User: A lone tryptophan sits among the helical residues of this site on a YCII-related domain-containing protein from Actinomycetes. How does a 93-residue minibinder meet that surface?

Target: MQYSLLLHAPEPGDADVSPEQMASFQTAFDLYAKSLESAGVLVAVDILQPSSASTTVTLRDGNPRVQDGPFAASREQLAGSFVVDVPDLDAAIAWAEKNPGAQYGVIEIRPSAIVYRGGEWITTR

Starting binder: GKSREERERDVAFRLIEVRAAVATAITALDVLKAATDERTARNALRLIKEAFDVLDDIIGEYEDDPDHERFLRAADVVMQDPEMRAALRAYDR

Computed backbone of the complex, before any changes:
């Protein structure tokens, strides 16, 4: 079964993160991604730029709106996603506990309802 | 120099890195134990070594610094694990 591990985290100001702290952060997530791959459960990893780089788009009654910034102003923002294929929720929880982001943010575990792959929609049960 | 608060943040980020390396090494060891093909086993061994190198670098950097006592304790447990050390020695051969 496929699960998304969605990392939500506070976004520190640029002055709050040194190059050394950033390198430690990158090393931790690199090792985590490699551990997912080594276990054969990695589907995808996507680590996002800060929410200040966001653009939102809506189309309401034929009226498009394109706006800079995230959907909602919040202290915690989506920082990345780790998509895994594991047997059950207990396995997904175990991986979420090992995610470095669990120590300073929140890992939201969401099972996939349906996946588009190779031109087809596939139910992941 | 760095303020006390900056050093405390540095330690916190290093703890995140140490925890990731420990978790990775344990995961890779489990993969190695279950491996049925040479490529999977080789990749697991390589990952164990990579995790060990991360821990070794951190330990060396902070070994005599009392602010990093927690890093030394956590890393020492992993580096003294007989199964982990045996896996790393097998990889190097």
């Amino acid at each position: 079964m496929q699960y998304s591990l969605l990392l939500h985290a506070p976004e520190p100001g640029d002055a709050d993160v040194s190059p050394e702290q950033m390198a430690s952060f990158q090393t931790a997530f690199d090792l985590y991604a490699k551990s997912l791959e080594s276990a054969g459960v990695l589907v995808a990893v996507d680590i996002l730029q800060p929410s200040s780089a966001s653009t939102t788009v809506t189309l309401r009654d034929g009226n498009p709106r394109v706006q800079d910034g995230p959907f909602a102003a919040s202290r915690e923002q989506l920082a990345g996603s780790f998509v895994v294929d594991v047997p059950d929720l207990d396995a997904a929880i175990a991986w979420a506990e090992k995610n470095p982001g669990a120590q300073y943010g929140v890992i939201e575990i969401r099972p996939s309802a349906i996946v588009y792959r190779g031109g087809e929609w596939i139910t992941t049960r | 120099g760095k303020s006390r608060e900056e050093r405390e943040r540095d330690v916190a980020f290093r703890l995140i890195e140490v925890r990731a390396a420990v978790a990775t090494a344990i995961t890779a060891l489990d993969v190695l134990k279950a491996a049925t093909d040479e490529r999977t086993a080789r990749n697991a061994l390589r990952l164990i070594k990579e995790a060990f190198d991360v821990l070794d670098d951190i330990i060396g950097e902070y070994e005599d610094d009392p602010d990093h006592e927690r890093f030394l304790r956590a890393a020492d447990v992993v580096m003294q694990d007989p199964e982990m050390r045996a896996a790393l020695r097998a990889y190097d051969r």

Advisor: The binder's first helix runs from the target's Q21 and F25, past A28 and L31, to S35 and that tryptophan, W95. Its second helix adds contacts around the target's L31 and K34. All structures and outcomes here are computed, so experiments might show different effects on binding.

User: What does R9→N/L47→H do to the binder?

Advisor: It underperforms the start by a wide margin in silico. Binder R9 only grazes the target's D16 and Q21, while L47 rests against its K34 and S35. The variant has no reliable docked structure. A polar ring may be a poor replacement for leucine, though the two substitutions cannot be separated.

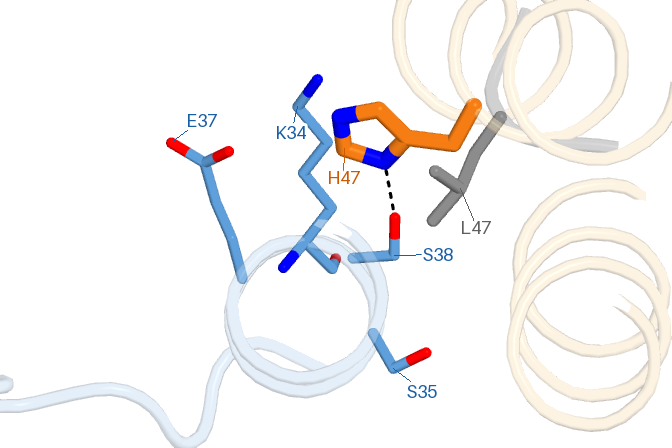
Binder L47→H near target K34, S35 and S38, with the old side chain gray, the new one orange and target residues blue. Here and below, any dashes link polar atoms that lie close in one sampled model; the text goes by what most predictions agree on, which may be fewer bonds.

User: And R9→H/E17→Y/A20→I?

Advisor: This scores far below the start. Binder E17 hydrogen-bonds to target S24 and lies against target T27, and A20 faces target A28. Larger side chains might crowd the helices, but no dependable binding mode emerges to confirm that.

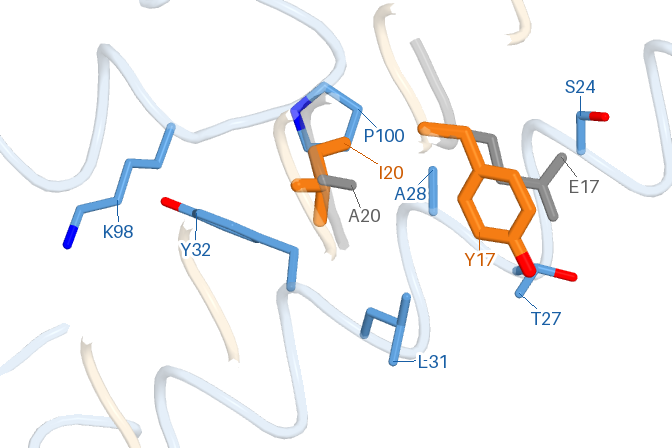
Binder E17→Y/A20→I with target S24, T27 and A28.

User: How does R14→I/A21→V/T27→P fare?

Advisor: It is expected to hurt badly, and its placement is uncertain. Isoleucine cannot make binder R14's hydrogen bond to target S24, and A21 only brushes target L31. Proline, lacking a backbone NH, may disturb the helix where binder T27 meets the target's S35 and W95.

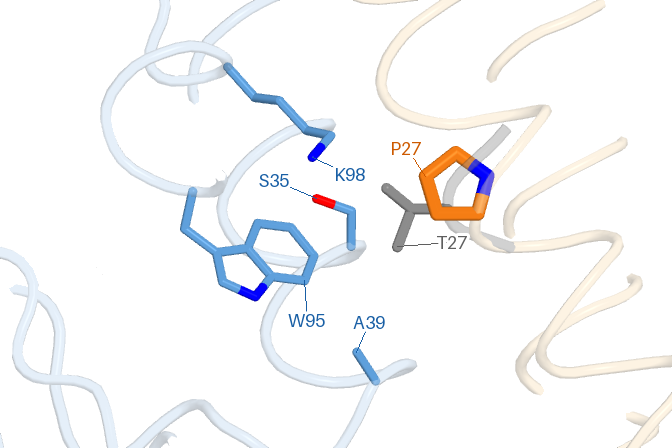
Binder T27→P beside target S35 and W95.

User: What about R14→I/R19→Y/A21→R?

Advisor: The variant comes out far behind in the prediction, with no settled position on the target. It removes the same hydrogen-bond donor, replaces the arginine against target Q103, and puts a long, charged side chain near target L31. Any of these could contribute.

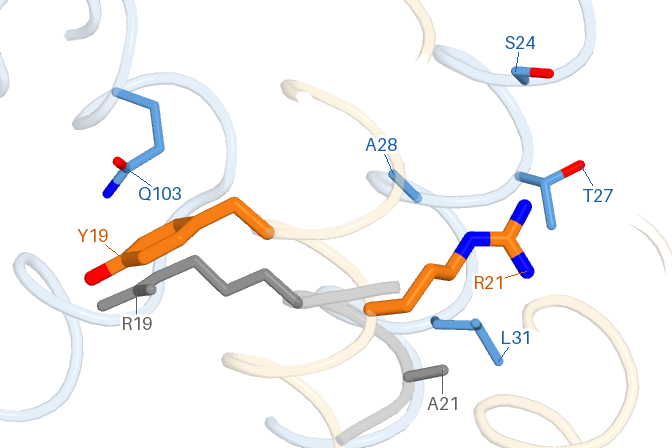
Binder R19→Y/A21→R with target L31 and Q103.

User: Next, F13→I/A20→Y?

Advisor: The pair is expected to reduce affinity sharply. Binder F13 normally covers the target's Q21 and F25. No trustworthy complex is available, but tyrosine may be too large for the space alanine fills opposite target A28.

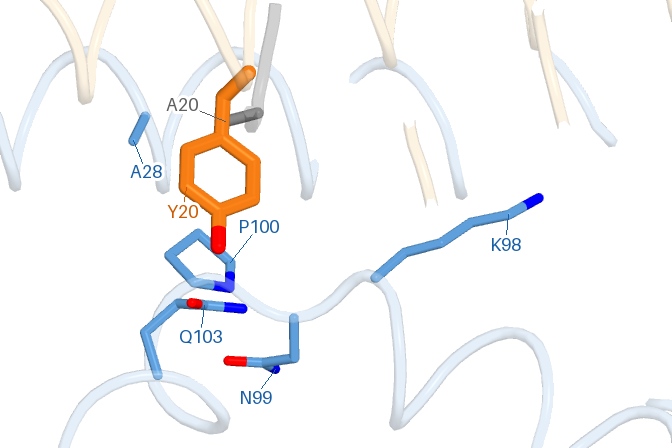
Binder A20→Y near target A28, K98 and P100.

User: On the second helix, what comes of E50→Q/V54→M?

Advisor: It scores far below the start and fails to dock convincingly. Binder E50 sits near the like-charged target D30, but also forms a salt bridge with target K34. Neutral glutamine gives up both, and the bridge may matter more. Methionine meanwhile replaces a compact valine against the target's T27 and L31.

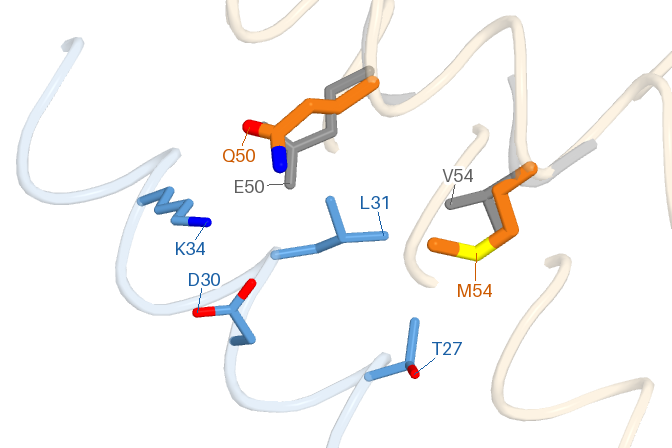
Binder E50→Q/V54→M with target T27, D30, L31 and K34.

User: And R14→T/E17→Y/V54→H?

Advisor: That underperforms the start in silico. Binder T14 makes no lasting contact, and Y17 lies against the target's S24 and T27 without a hydrogen bond. H54 keeps valine's neighbors, while binder A23 loses target K98. Losing both hydrogen bonds to target S24 is a plausible cost.

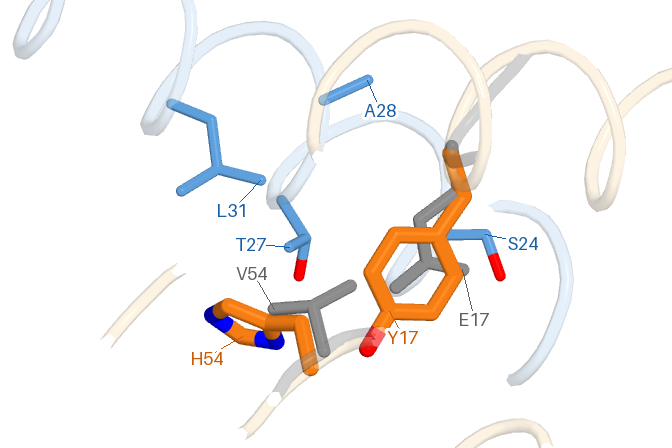
Binder E17→Y/V54→H with target S24, T27 and L31.

User: What is the result of E6→Q/A44→V/L47→V?

Advisor: It comes out behind in the prediction. Binder E6 and A44 only skim the target's Q21 and S38, respectively, so L47 is the one substantial contact altered. Valine may not reach the target's K34 and S35, although the docking is too uncertain to tell.

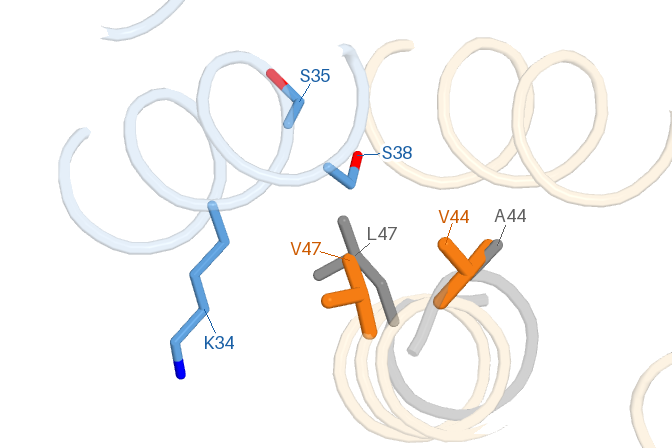
Binder A44→V/L47→V near target K34, S35 and S38.

User: How about R14→K/T27→S?

Advisor: It scores about level with the start, which remains the incumbent. Binder K14 only grazes target S24, and S27, a methyl group smaller, has little contact with the target's S35 and W95. These contacts apparently can loosen at little predicted cost.

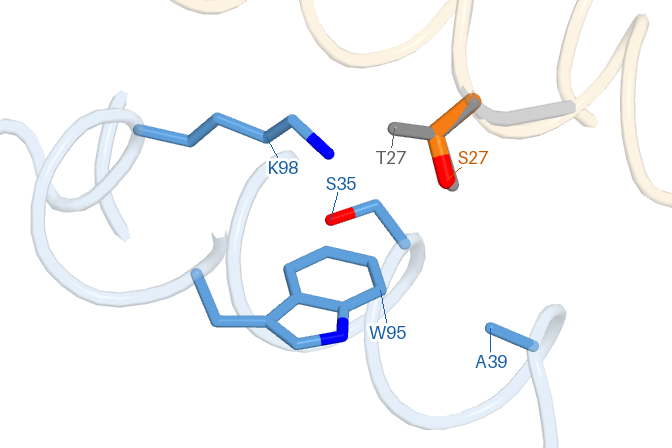
Binder T27→S beside target S35 and W95.

User: What does L47→M/E50→K give?

Advisor: A large reduction in affinity is expected, and no credible complex forms in the model. Binder K50 could complement target D30, but would face target K34 with a like charge. Methionine also changes the shape resting on that lysine, so charge may be only part of the explanation.

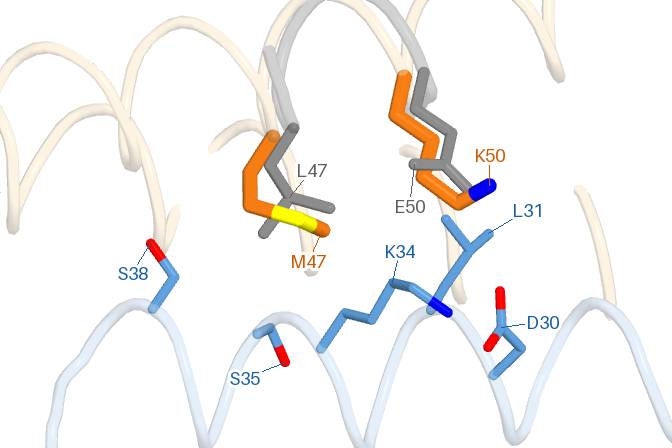
Binder L47→M/E50→K with target D30, K34 and S35.

User: And R9→M/R19→K/V54→I?

Advisor: This scores below the start. Binder M9 settles against target Q21, and I54 keeps the target's T27 and L31, but K19 hardly reaches target Q103. These modest shifts do not clearly explain the result.

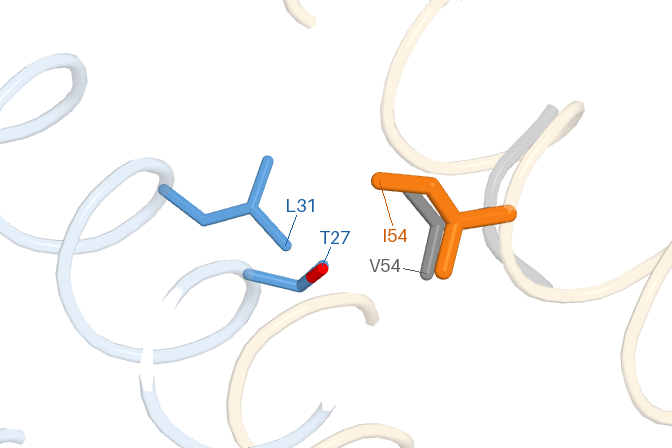
Binder V54→I against target T27 and L31.

User: What happens with A12→F/L32→F/V77→E?

Advisor: It outperforms the start in silico and becomes the incumbent. Binder A12 had no stable contact, whereas F12 lies against target Y104, and binder R9 gains a hydrogen bond to the backbone of target D16. Binder positions 32 and 77 have no steady contact before or after. The aromatic pairing is an appealing explanation, though it is not tested alone.

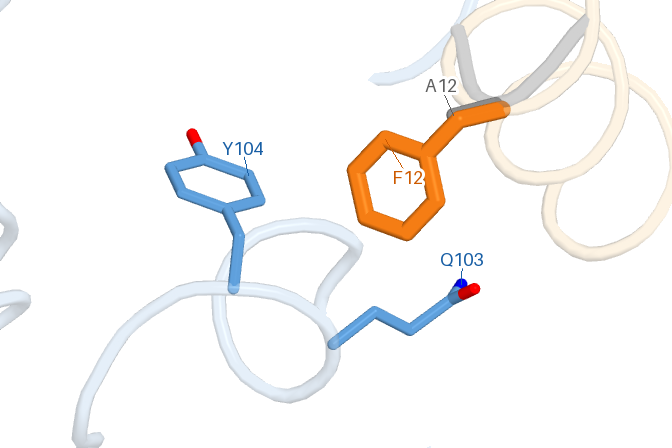
Binder A12→F beside target Q103 and Y104.

User: From there, what of T24→A/L29→K/A41→R?

Advisor: The variant comes out far ahead in the prediction, and all three substitutions carry forward. Binder T24 hydrogen-bonded to the backbone of target L31 and touched both that leucine and S35; A24 keeps only the packing against L31. Binder R19 also loses target Q103, and E50 loses target L31. Neither binder 29 nor 41 holds a target contact, before or after.

The contacts therefore do not explain the gain. Alanine suits a helix better than threonine, and the new charges might benefit the binder's own surface, but both are inferences.

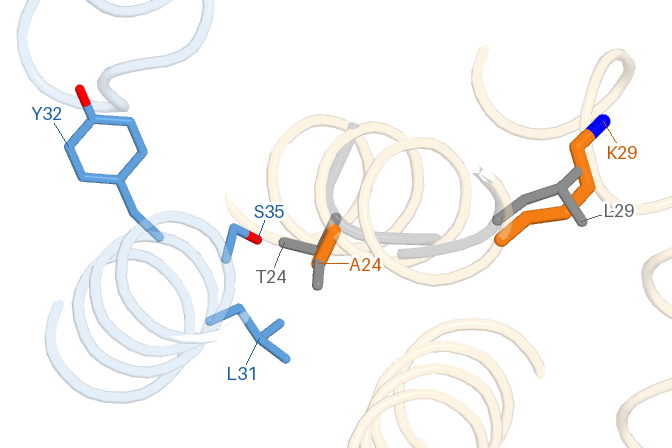
Binder T24→A/L29→K, with target L31, Y32 and S35.

User: How does E17→T/A20→I/T27→N compare?

Advisor: It underperforms the incumbent heavily in silico. Binder T17 and N27 hydrogen-bond to the backbones of target S24 and S35, respectively, and I20 reaches beyond target A28 to L31, Y32 and P100. Binder V54 gains contact with target L31, but A24 loses it. The bulkier isoleucine may displace the helix, consistent with the other variants that enlarge binder position 20.

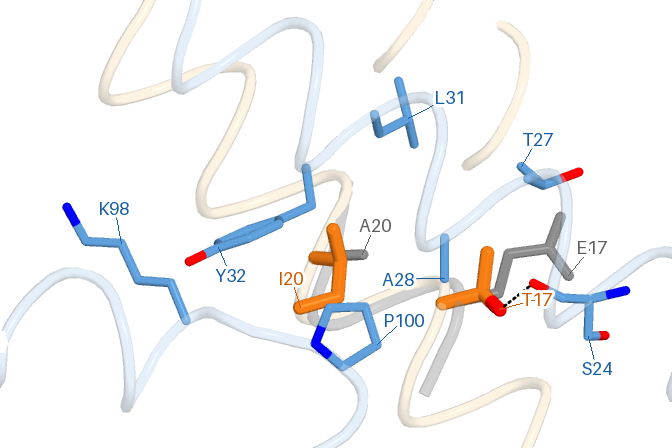
Binder E17→T/A20→I with target S24, A28, L31, Y32 and P100.

User: And F13→I/A23→N?

Advisor: The pair is expected to enhance affinity and becomes the incumbent. Binder I13 retains the target's Q21 and F25, and N23 retains its K98. With the same partners, the reason is unclear, though the fit may be better. The earlier setback with F13→I may thus owe more to A20→Y, although the background differs.

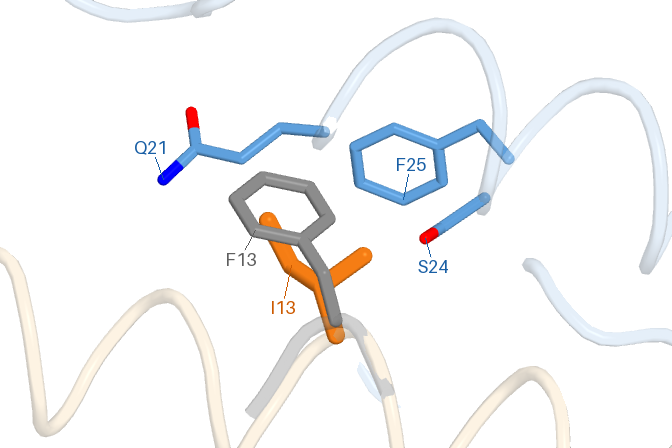
Binder F13→I against target Q21, S24 and F25.

User: What about I13→M/R19→I/A28→V?

Advisor: It scores far below the incumbent. Binder M13 keeps isoleucine's partners, but I19 cannot make the hydrogen bond that R19 now forms with target Q103. Binder residue 28 goes from skimming target S38 to pressing on S35, while binder T27 shifts from S35 to W95. Binder R14 loses its bond to target S24, and A24 loses target L31. Near target E20, binder K2 gains a salt bridge and D10 meets a like charge. Such scattered changes suggest the whole helix shifts.

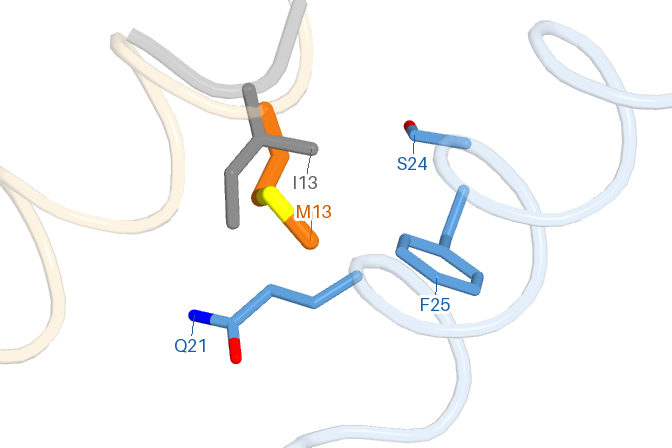
Binder I13→M against target Q21, S24 and F25.

User: Which design is best overall?

Advisor: The one combining A12→F/L32→F/V77→E, T24→A/L29→K/A41→R and F13→I/A23→N. It scores far above the start, with a confidently predicted interface.

Final binder: GKSREERERDVFIRLIEVRAAVNAAITAKDVFKAATDERTRRNALRLIKEAFDVLDDIIGEYEDDPDHERFLRAADEVMQDPEMRAALRAYDR

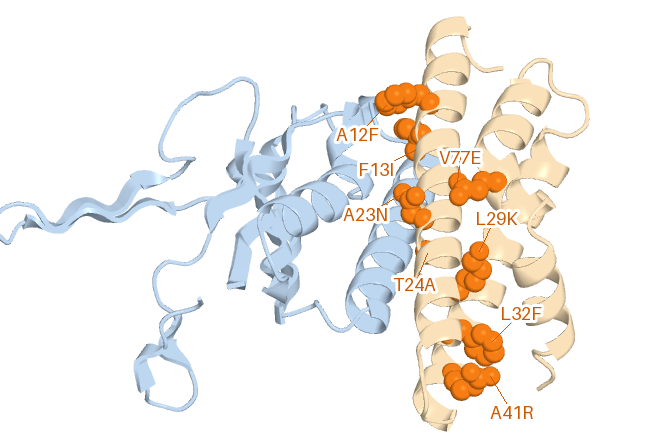
The final complex, with the target pale blue, the binder pale orange and side chains that differ from the start as orange spheres.

User: What does this target want from a binder?

Advisor: The predictions favor a first helix with hydrophobic side chains at one end: binder F12 on target Y104, I13 on Q21 and F25, and I16 on P100, Q103 and Y104. Its middle stays small, with alanines at 20 and 24 facing the target's A28 and L31. Polar side chains flank these, as binder D10 hydrogen-bonds to target Q21, R14 and E17 to S24, and R19 to Q103. Binder N23, T27 and V31 rest on the target's K98, S35 and S38, respectively.

On the second helix, the favored arrangement is leucine at 47 and glutamate at 50 against target K34, with valine at 54 on the target's T27 and L31.

The predictions disfavor variants with bulk at binder 20, proline at 27, a replacement for L47, no negative charge at 50, or neither hydrogen bond to target S24. Since every substitution comes with others, these preferences are inferred from combinations.